The target is a flavodoxin family protein from *Clostridium botulinum*; the sequence used may be only one domain of it. The binder is a nanobody, and both chains are numbered sequentially from their first residue.

Target sequence: MDGRNLLIKKIVALTGGPRKSGNSNCMAYSFVAVAQNNGFDVTRFDTAFMHIRVCHACNQCFSKEKACIFDDNFNKIVQNLLDADLIVIVFPVYWYIFPEQLKAAIDKMYSFFVAGKDFSGKQCVLIACREEKTTDTFTGVKFAYEKIIELMNCQSIVKF

Starting nanobody sequence: QVQLQESGGGLVQPGGSLRLSCAASGSISSIIVIGWYRQDPGKGRELVALILRSGNTDYAGSVKGRFTISRDNAKNTVYLEMSSLKPEDTAVYYCNALKNIDRYIMAFFWGQGTQVTVSS

The two are predicted to dock like this:
Amino acid sequence: MDGRNLLIKKIVALTGGPRKSGNSNCMAYSFVAVAQNNGFDVTRFDTAFMHIRVCHACNQCFSKEKACIFDDNFNKIVQNLLDADLIVIVFPVYWYIFPEQLKAAIDKMYSFFVAGKDFSGKQCVLIACREEKTTDTFTGVKFAYEKIIELMNCQSIVKF
Amino acid sequence: QVQLQESGGGLVQPGGSLRLSCAASGSISSIIVIGWYRQDPGKGRELVALILRSGNTDYAGSVKGRFTISRDNAKNTVYLEMSSLKPEDTAVYYCNALKNIDRYIMAFFWGQGTQVTVSS
């Protein structure tokens, strides 16, 4: 399927792997390479190395022309997220859920909901990495993801 | 889900050839991408080659022109034909498959690996 026929041009990949050479990051590199070879504009943010601070629930999102008033590296990915047609989240499952560094970035995406930023029309996909062969490993992260995309009015798709 | 079994590794002289096989158990029709990766001890896994369900392929620059990935759907098997092998190609080679778990999530599945040694 040609992504241009679906009006998908810009893809943002958020990775959660804590090691640059780790298995989930290697998968993210493969995804980015394939997407770029197929004509997509792909930007990758490796959240584990961006020092994104935890959300303090201050409710001051976008009050000073930036998503978070703490002005950490989350604010550097905001425009790419707002411009994205497809958001891809690639990570290893840690304790049945997102790694903490990725989760900090996801927590701050709540700022878009607070500020009424329109995410309808964006598509999201979750790519999890685990060496175990059971599907119950993904049950918790799947449920959390479903509630997040429901709140953001973002469509989840599973095909490229 | 899907189990992947690599075979075909071994010892070969520089300039030689090998064919690696990755046999999949379970339904291969739901597999989006199958690829080969390689790993030196103490380092991360490096992409070597990918083949999509569509048949489209992609290669790492270091192997382009020497390696060919192909797929036999009847046998649920993906091959890596390696030629003009160099000592730098010595590694454990892993097969990997990206598969839909459901409409919300995909997952990667790894094989056990097969050793390729190019003696120098």

The structures discussed here are computed models, and whether each change helped, hurt or made no difference to binding was likewise judged by computation, not measured.

## Met106Ile with Phe108Gly

The affinity of the Met106Ile, Phe108Gly variant for the target was predicted to be higher than that of the starting design, by a clear margin. Both residues sit in CDR3, the binder's third variable loop, which runs alongside a strand of the target. Met106 had lain against the target's Val125, Ile127, Val158 and Phe160, while its backbone hydrogen-bonded with the backbones of Leu126 and Ala128. Ile106 kept both backbone bonds and the contacts with Val125 and Ile127, but gave up the other two. Phe108 had touched Met27 and Ile127; Gly108 has no side chain to do so, yet its backbone bond to Ala128 survived. Nearby, the binder's Tyr37 moved from Met27 to Cys26, Leu47 gained Tyr29 and Leu50 gained Ser30. Losing the bulky ring may have let these neighbors settle closer, though the pair was not separated, so neither substitution can claim the gain. Both were carried forward into the working design.

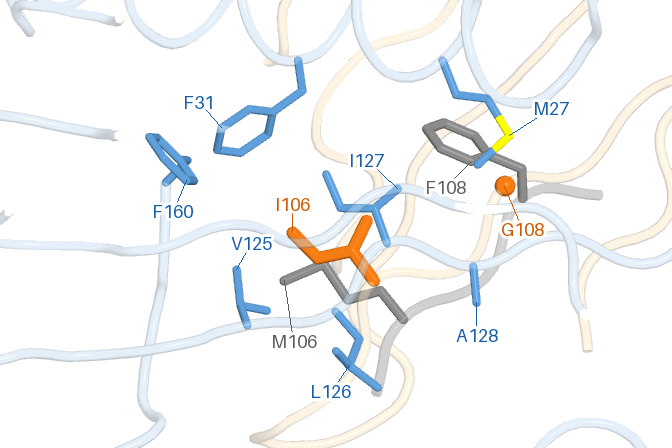
Close-up of Met106Ile and Phe108Gly, with the old side chains in gray, the new ones in orange and target residues, including Met27, Val125, Ile127 and Phe160, in blue. The close-ups each come from a single predicted structure, whose polar contacts are dashed; some don't hold up in repeat predictions, and the text doesn't count them.

## Leu52Asp with Leu98Arg

The binder with Leu52Asp and Leu98Arg was predicted to underperform the working design by a wide margin. Leu52, in CDR2, had rested against the target's Val34, and Leu98, in CDR3, against Met27. Both are contacts between nonpolar side chains. The model could not place this variant reliably on the target, so there are no new contacts to read. A likely reason is that each substitution put a charge where the target offers a greasy surface, and charged groups pay a price for leaving water. Which of the two did more harm is unknown. The working design was unchanged.

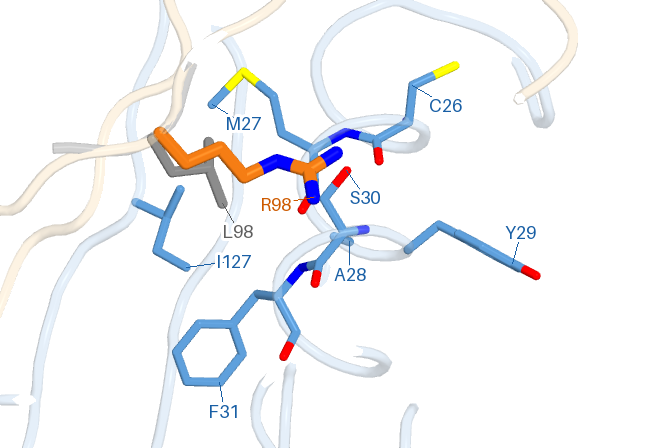
Close-up of Leu98Arg, with the variant laid onto the earlier design's pose, near the target's Met27, Ser30 and Phe31.

## Leu50Arg with Leu98Val

With Leu50Arg and Leu98Val together, this binder was predicted to bind the target far more loosely than the working design did. Leu50 belongs to CDR2 and had touched Ser30 on a target helix; Leu98 had again been in contact with Met27. No dependable placement emerged for the variant, so what replaced those contacts cannot be said. Arginine is longer than leucine and charged, which may suit a close-fitting spot poorly. Valine is still nonpolar but shorter, and may not have filled the place of Leu98. The two effects cannot be told apart here, and neither substitution was kept.

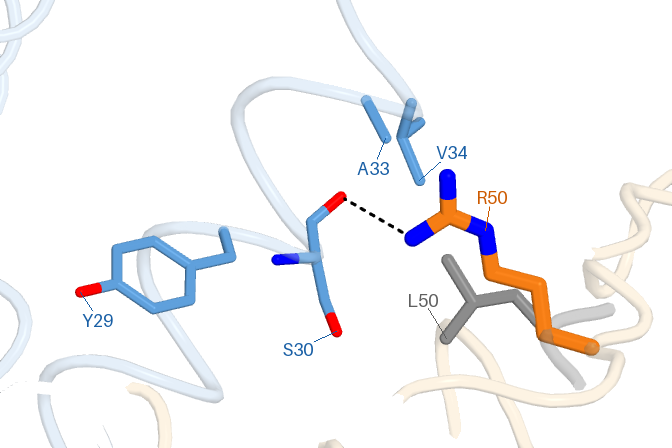
Close-up of Leu50Arg, with the target's Tyr29, Ser30, Ala33 and Val34.

## Arg53Val with Gly108Tyr

With Arg53Val and Gly108Tyr, this binder was predicted to grip the target much worse than the working design. The side chain of Arg53, in CDR2, had hydrogen-bonded to the backbone of the target's Phe160. Gly108 had contributed its own backbone bond to Ala128. Valine has no group that can make a side-chain hydrogen bond, so the link to Phe160 could not have been replaced in kind. Tyrosine, meanwhile, put a large ring where the working design had no side chain at all. Either could have contributed to the predicted loss, and the modelled position of the variant was too uncertain to choose between them. Arg53 and Gly108 both stayed.

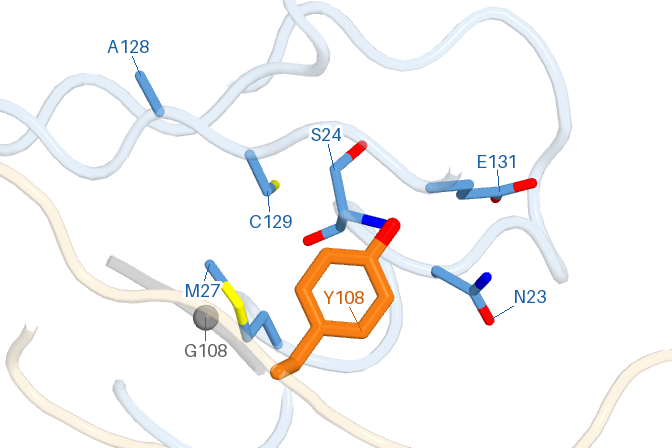
Close-up of Gly108Tyr, with nearby target residues including Asn23, Met27 and Ala128.

## Gly108Asn

Gly108Asn, tested by itself, was predicted to weaken binding to the target severely. Since nothing else changed, the result belongs to this position. The only contact recorded for Gly108 was the backbone bond to Ala128, which asparagine could in principle still make, because every residue has a backbone. The trouble therefore probably lay in the added side chain, which may not have fitted beside the target strand. The pose was unreliable, so that remains an inference. It is worth remembering that the starting design carried Phe108 with its backbone bond intact, but next to Met106, not Ile106. The working design kept its glycine.

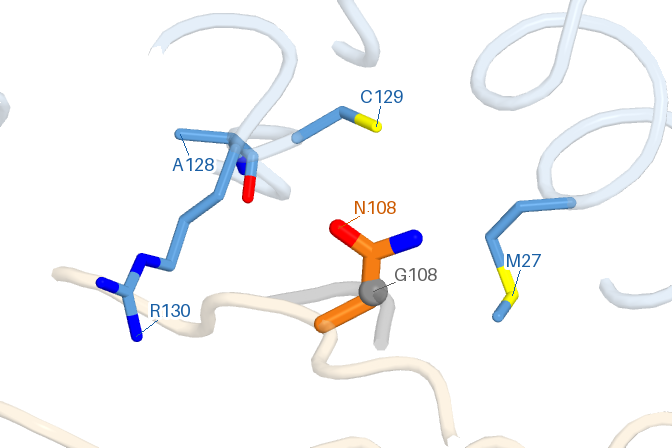
Close-up of Gly108Asn, with the target's Met27, Ala128, Cys129 and Arg130.

## Ile105Trp with Gly108Ile

Once the Ile105Trp, Gly108Ile variant was considered, binding was expected to decrease greatly relative to the working design. Ile105, in CDR3, had been in contact with the target's Leu126 and with Lys142, a residue on a helix. Gly108 had held its backbone bond to Ala128. Both substitutions are nonpolar, so a clash of polarity is not the obvious explanation; both are also larger than what they replaced, and crowding is the more plausible one. The model gave no trustworthy arrangement of the new side chains. Gly108Asn had already shown that position 108 can be sensitive alone, but the share due to Ile105Trp was not isolated. The working design stood.

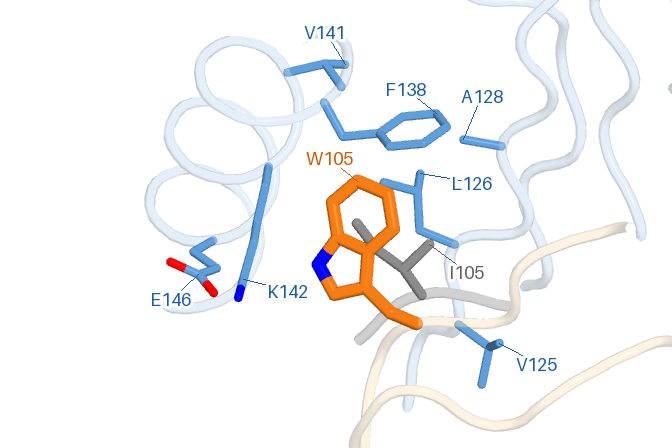
Close-up of Ile105Trp, with the target's Leu126, Phe138, Lys142 and Glu146 among the residues drawn.

## Leu98Pro with Tyr104Arg

The affinity of the Leu98Pro, Tyr104Arg variant was predicted to be far lower than that of the working design. Leu98 had touched Met27. Tyr104, further along CDR3, had done more: its backbone bonded with that of Leu126, and its side chain lay among Lys142, Tyr145, Glu146, Ile149 and Ser156 of the target. Arginine brought a positive charge close to Lys142, which is also positive, and repulsion between them is one possible cost. Glu146 is nearby and negative, so the charge argument is not one-sided. No firm pose was available to settle it, and the proline may have mattered as much. Neither substitution was carried forward.

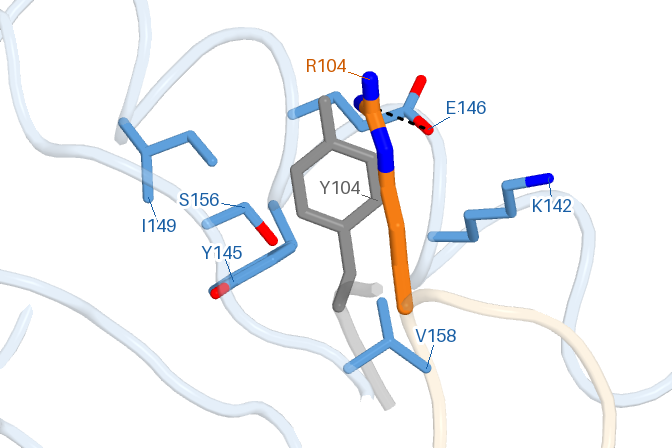
Close-up of Tyr104Arg, with the target's Lys142, Tyr145, Glu146, Ile149, Ser156 and Val158.

## Leu52Phe with Leu98Ile

The binder with Leu52Phe and Leu98Ile was predicted to fall far short of the working design. On paper, these are gentle changes. Leu52 had contacted Val34 and Leu98 had contacted Met27, and the replacements are nonpolar, as the originals were. Phenylalanine is larger and aromatic; isoleucine has the same number of atoms as leucine but a different shape. The earlier contacts do not explain so large a predicted loss, and the variant had no reliable modelled pose that might. The lesson is one of caution: similar chemistry does not guarantee a similar result. The working design retained both leucines.

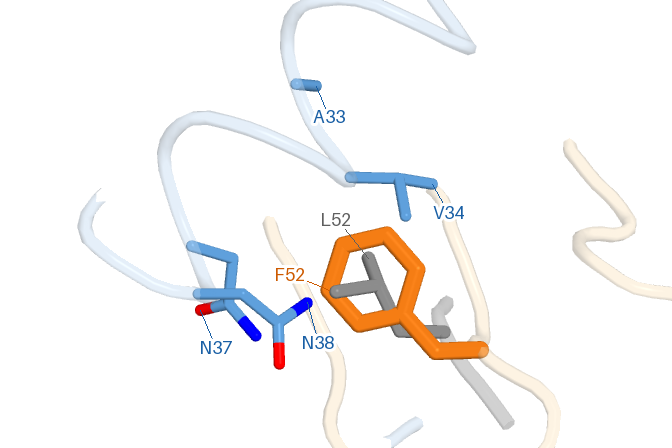
Close-up of Leu52Phe, with the target's Ala33, Val34, Asn37 and Asn38.

## Arg53Ser with Gly108Arg

Arg53Ser together with Gly108Arg was predicted to leave this binder holding the target much more loosely than the working design. Arg53 had used its side chain to reach the backbone of Phe160. Serine can also hydrogen-bond, but it is much shorter and may not have spanned the distance. At position 108, a long, charged side chain appeared where there had been none beyond the backbone bond to Ala128. The computed placement was too doubtful to show what became of either contact, and the pair leaves the blame undivided. Arg53 and Gly108 were retained.

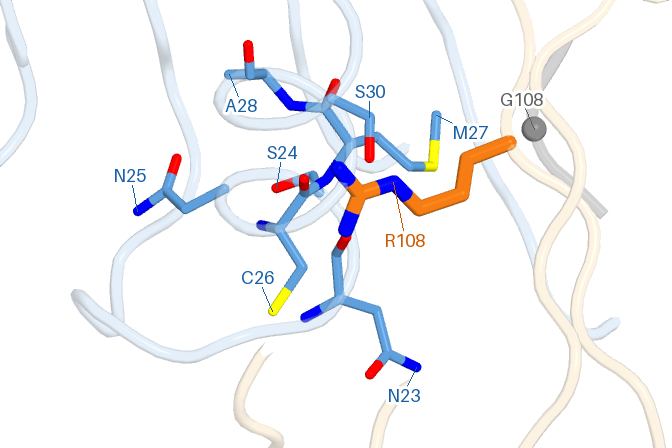
Close-up of Gly108Arg, with the variant laid onto the earlier design's pose, near the target's Asn23, Cys26, Met27 and Ser30.

## Leu98Gln with Tyr104Ile

With Leu98Gln and Tyr104Ile, this binder was predicted to grip the target far worse than the working design. Glutamine is close to leucine in length but polar, so it would be expected to sit less comfortably against Met27. Isoleucine at 104 is nonpolar but smaller than tyrosine, and has no ring to spread across Lys142, Tyr145, Glu146, Ile149 and Ser156. The backbone bond with Leu126 does not depend on side-chain type, but the model was not certain enough to show whether it persisted. The polar change at 98 offers one possible reason; the pair does not prove it. The working design was left as it was.

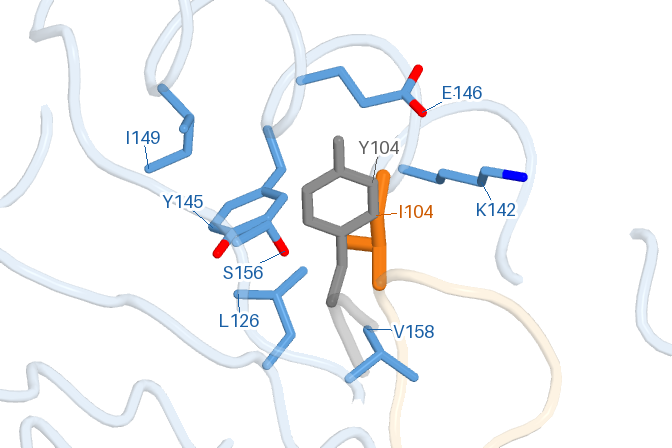
Close-up of Tyr104Ile, with the target's Leu126, Lys142, Tyr145, Glu146 and Ile149 among the residues drawn.

## Tyr104Leu

Tyr104Leu alone was predicted to leave binding to the target about unchanged. Leu104 kept the backbone bond with Leu126 and still touched Lys142, Tyr145 and Glu146. It lost the contacts with Ile149 and Ser156, as might be expected of a smaller side chain. The retained contacts were apparently enough to hold the predicted affinity roughly level, which suggests that the aromatic ring is not essential here. This also tells us that replacing Tyr104 is not harmful in every case. With no predicted advantage, the substitution was not adopted, and tyrosine remained in the working design.

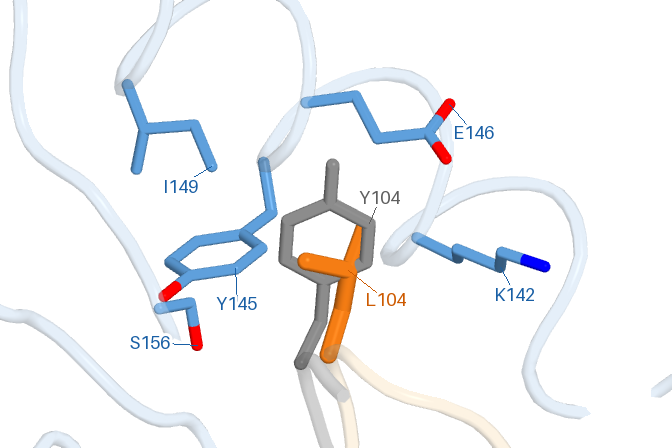
Close-up of Tyr104Leu, with the target's Lys142, Tyr145, Glu146, Ile149 and Ser156.

## Asp58Ser with Asp102Asn

Once the Asp58Ser, Asp102Asn variant was considered, binding was expected to drop sharply relative to the working design. Asp102, in CDR3, had formed a salt bridge with the target's Lys142, a pairing of opposite charges. Asparagine is nearly the same size but neutral, so it could not form that salt bridge. This is the likelier source of the loss, because Asp58, in CDR2, had no steady contact with the target in the working design. Still, the two were changed together and the variant's pose was unreliable, so the inference is unproven. Both aspartates stayed.

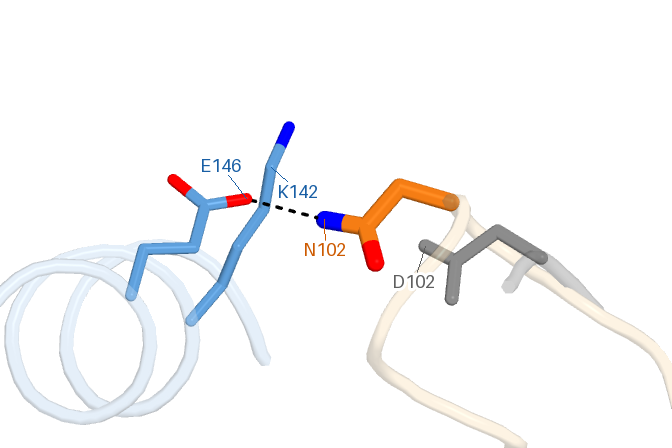
Close-up of Asp102Asn, with the target's Lys142 and Glu146.

## Leu50Ile with Leu98Lys

The affinity of the Leu50Ile, Leu98Lys variant was predicted to be far below that of the working design. Leu50 had touched Ser30, and isoleucine there is a modest change in shape. Leu98Lys is the more drastic step, setting a positive charge against Met27, a nonpolar side chain. That mismatch is a reasonable suspect, although no confident structure came out to confirm it and the change at position 50 cannot be cleared. The working design kept leucine at both sites.

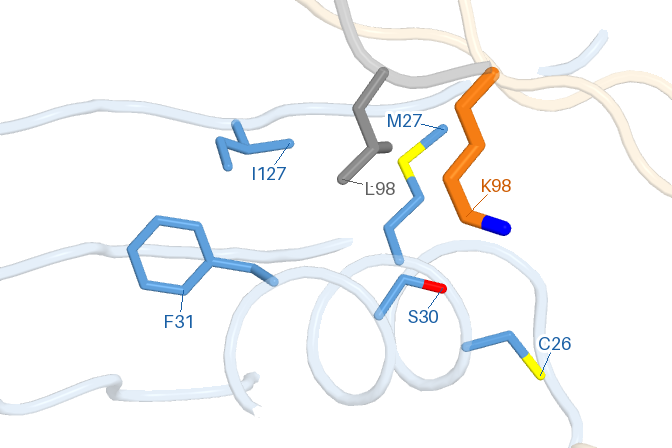
Close-up of Leu98Lys, with the target's Cys26, Met27, Ser30, Phe31 and Ile127.

## Leu50Gly

The binder with Leu50Gly was predicted to match the working design closely. Glycine removed the side chain that had touched Ser30, and residue 50 no longer had a steady contact with the target. The surroundings shifted too: the binder's Leu47 picked up a contact with Ser30, while Leu52 lost its contact with Val34. The gain at Leu47 may have offset part of what was lost. Whatever the balance, the leucine at 50 does not appear indispensable to predicted binding. The substitution offered no improvement, so it was not carried forward.

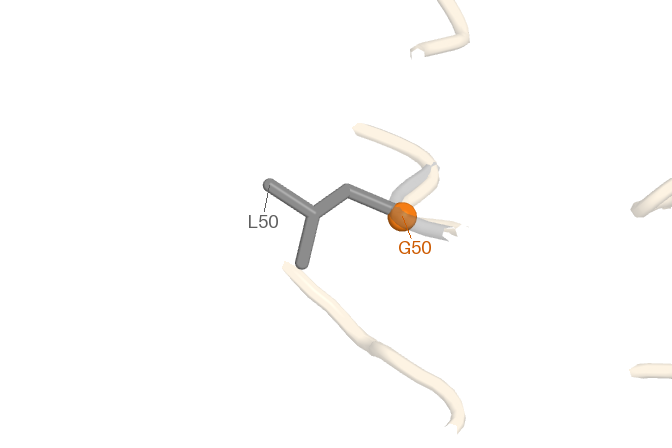
Close-up of Leu50Gly, with the old binder laid onto the new pose and no target residue close enough to be drawn.

## Asn96Leu

For Asn96Leu, tested alone, the prediction was that the binder would hold the target far more tightly than the working design. Residue 96 lies in CDR3, facing a target helix. Asn96 had made only marginal contact with Met27 and Ser30. Leu96 settled firmly against Met27. The plain reading is one of polarity: a nonpolar side chain is a better partner for methionine than a polar amide is. Because this was the only change, the large predicted gain can be assigned to it. Leu96 became part of the working design.

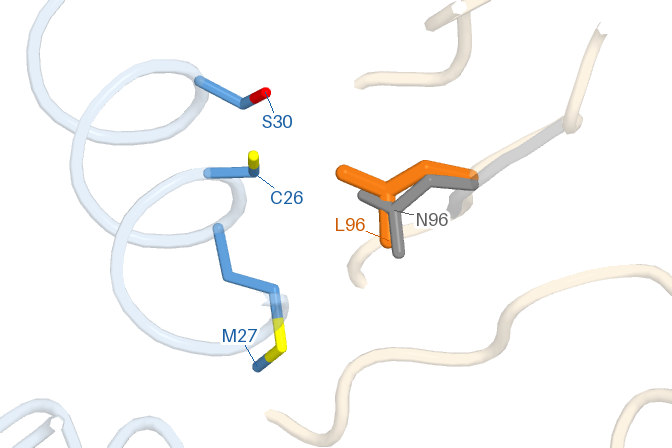
Close-up of Asn96Leu, with the target's Cys26, Met27 and Ser30.

## Leu50Phe with Ile101Ala

With Leu50Phe and Ile101Ala, this binder was predicted to grip the target far worse than the working design. Leu50 had touched Ser30, and phenylalanine would have needed more room there. Ile101, in CDR3, had been in contact with Phe138 on a target helix; alanine is also nonpolar but much smaller, and may have left that contact unfilled. One change added bulk and the other removed it, and the uncertain pose does not show which mattered more. The working design continued with Leu50 and Ile101.

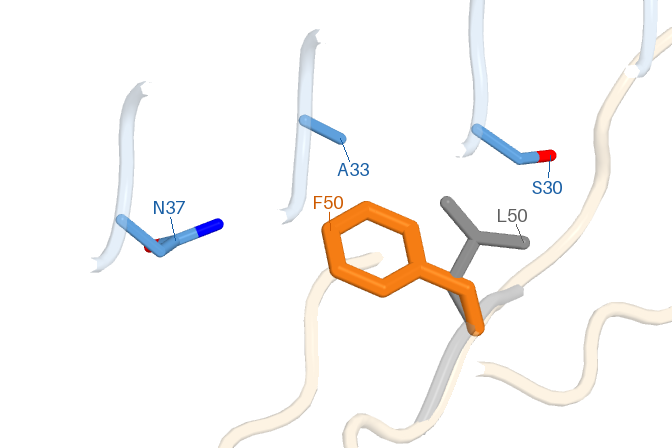
Close-up of Leu50Phe, with the variant laid onto the earlier design's pose, near the target's Ser30, Ala33 and Asn37.

## Leu52Phe with Asp58Arg

Leu52Phe combined with Asp58Arg was predicted to strengthen binding to the target by a clear margin. Leu52 had contacted Val34 and Asn37; Phe52 kept both and added Ala33. Asp58 had only grazed Tyr29 and Ala33, whereas Arg58 lay firmly against both and hydrogen-bonded to Gln36. Arginine's greater length probably helped it reach these partners. One contact disappeared elsewhere, between the binder's Ala107 and Phe138. The credit must be shared, since neither change was tested alone. Leu52Phe had appeared earlier beside Leu98Ile with a very different prediction, so its partner clearly matters. Both substitutions were carried forward.

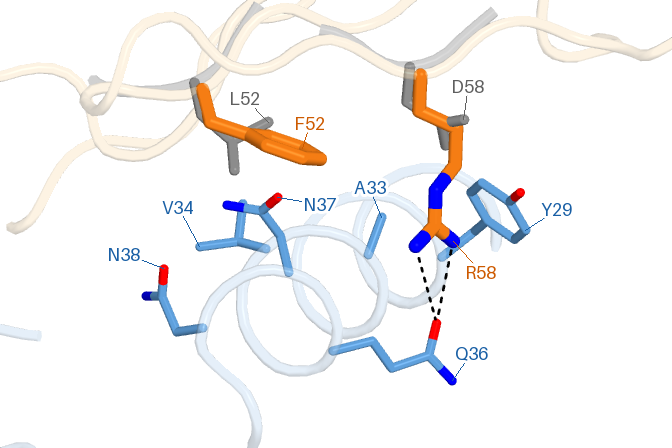
Close-up of Leu52Phe and Asp58Arg, with the target's Tyr29, Ala33, Val34, Gln36 and Asn37 among the residues drawn.

## Arg53Ile with Arg58Phe

Once the Arg53Ile, Arg58Phe variant was considered, binding was expected to fall far below that of the working design. Arg53 had hydrogen-bonded through its side chain to the backbone of Phe160, and Arg58 had bonded to Gln36 while lying against Tyr29 and Ala33. Neither isoleucine nor phenylalanine can form side-chain hydrogen bonds of that kind, so losing both links is a plausible reason. With no reliable pose, their separate contributions remain unknown. Both arginines stayed.

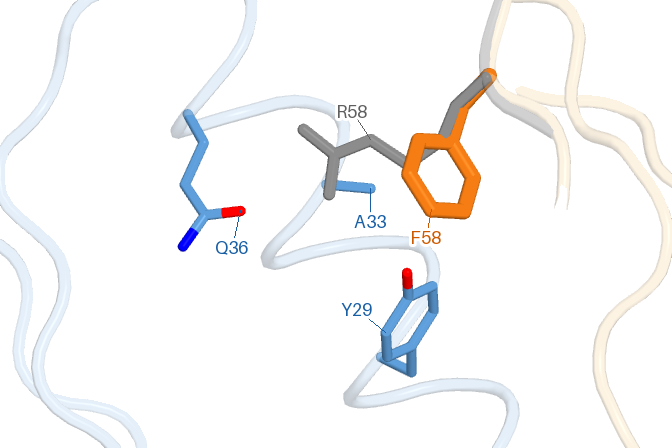
Close-up of Arg58Phe, with the variant laid onto the earlier design's pose, near the target's Tyr29, Ala33 and Gln36.

## The final design

The best design overall is the one that carries Leu52Phe, Asp58Arg, Asn96Leu, Met106Ile and Phe108Gly. It was predicted to bind far better than the starting nanobody, with a confidently modelled interface.

Final nanobody sequence: QVQLQESGGGLVQPGGSLRLSCAASGSISSIIVIGWYRQDPGKGRELVALIFRSGNTRYAGSVKGRFTISRDNAKNTVYLEMSSLKPEDTAVYYCLALKNIDRYIIAGFWGQGTQVTVSS

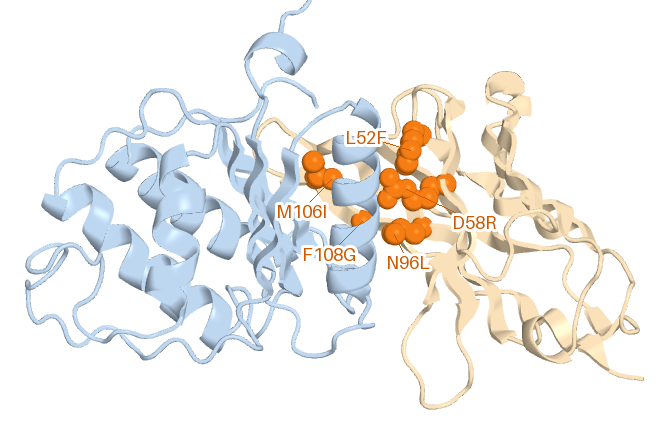
The whole final complex, with the target in pale blue, the binder in pale orange and the side chains that differ from the start as orange spheres.

## What this target wants from a binder

The predictions favor a nonpolar CDR3 surface against the target's Met27. Leucine at 96 has the clearest support, because it was tested alone. Leucine at 98 also looks worth keeping: every variant that replaced it was predicted to be far worse, though always alongside another change.

Along the target strand, the predictions favor Ile106 with Gly108, preserving the backbone bonds to Leu126 and Ala128. Once that pair was in place, side chains at 108 are best avoided; asparagine failed there alone in the predictions. Near Lys142, a negative charge at 102 is favored, with the caution that its loss was tested only in a pair. Position 104 is more forgiving, since leucine did about as well as tyrosine.

In CDR2, the predictions favor Phe52 and Arg58 together, reaching Ala33, Val34 and Gln36, and Arg53 for its bond to the backbone of Phe160. Replacing Arg53 always coincided with a large predicted loss, but never in isolation. Position 50 can apparently do without its side chain, while larger or differently shaped replacements there remain unresolved. In general, the predictions advise against placing charge beside Met27 or giving up polar side chains that already have a partner.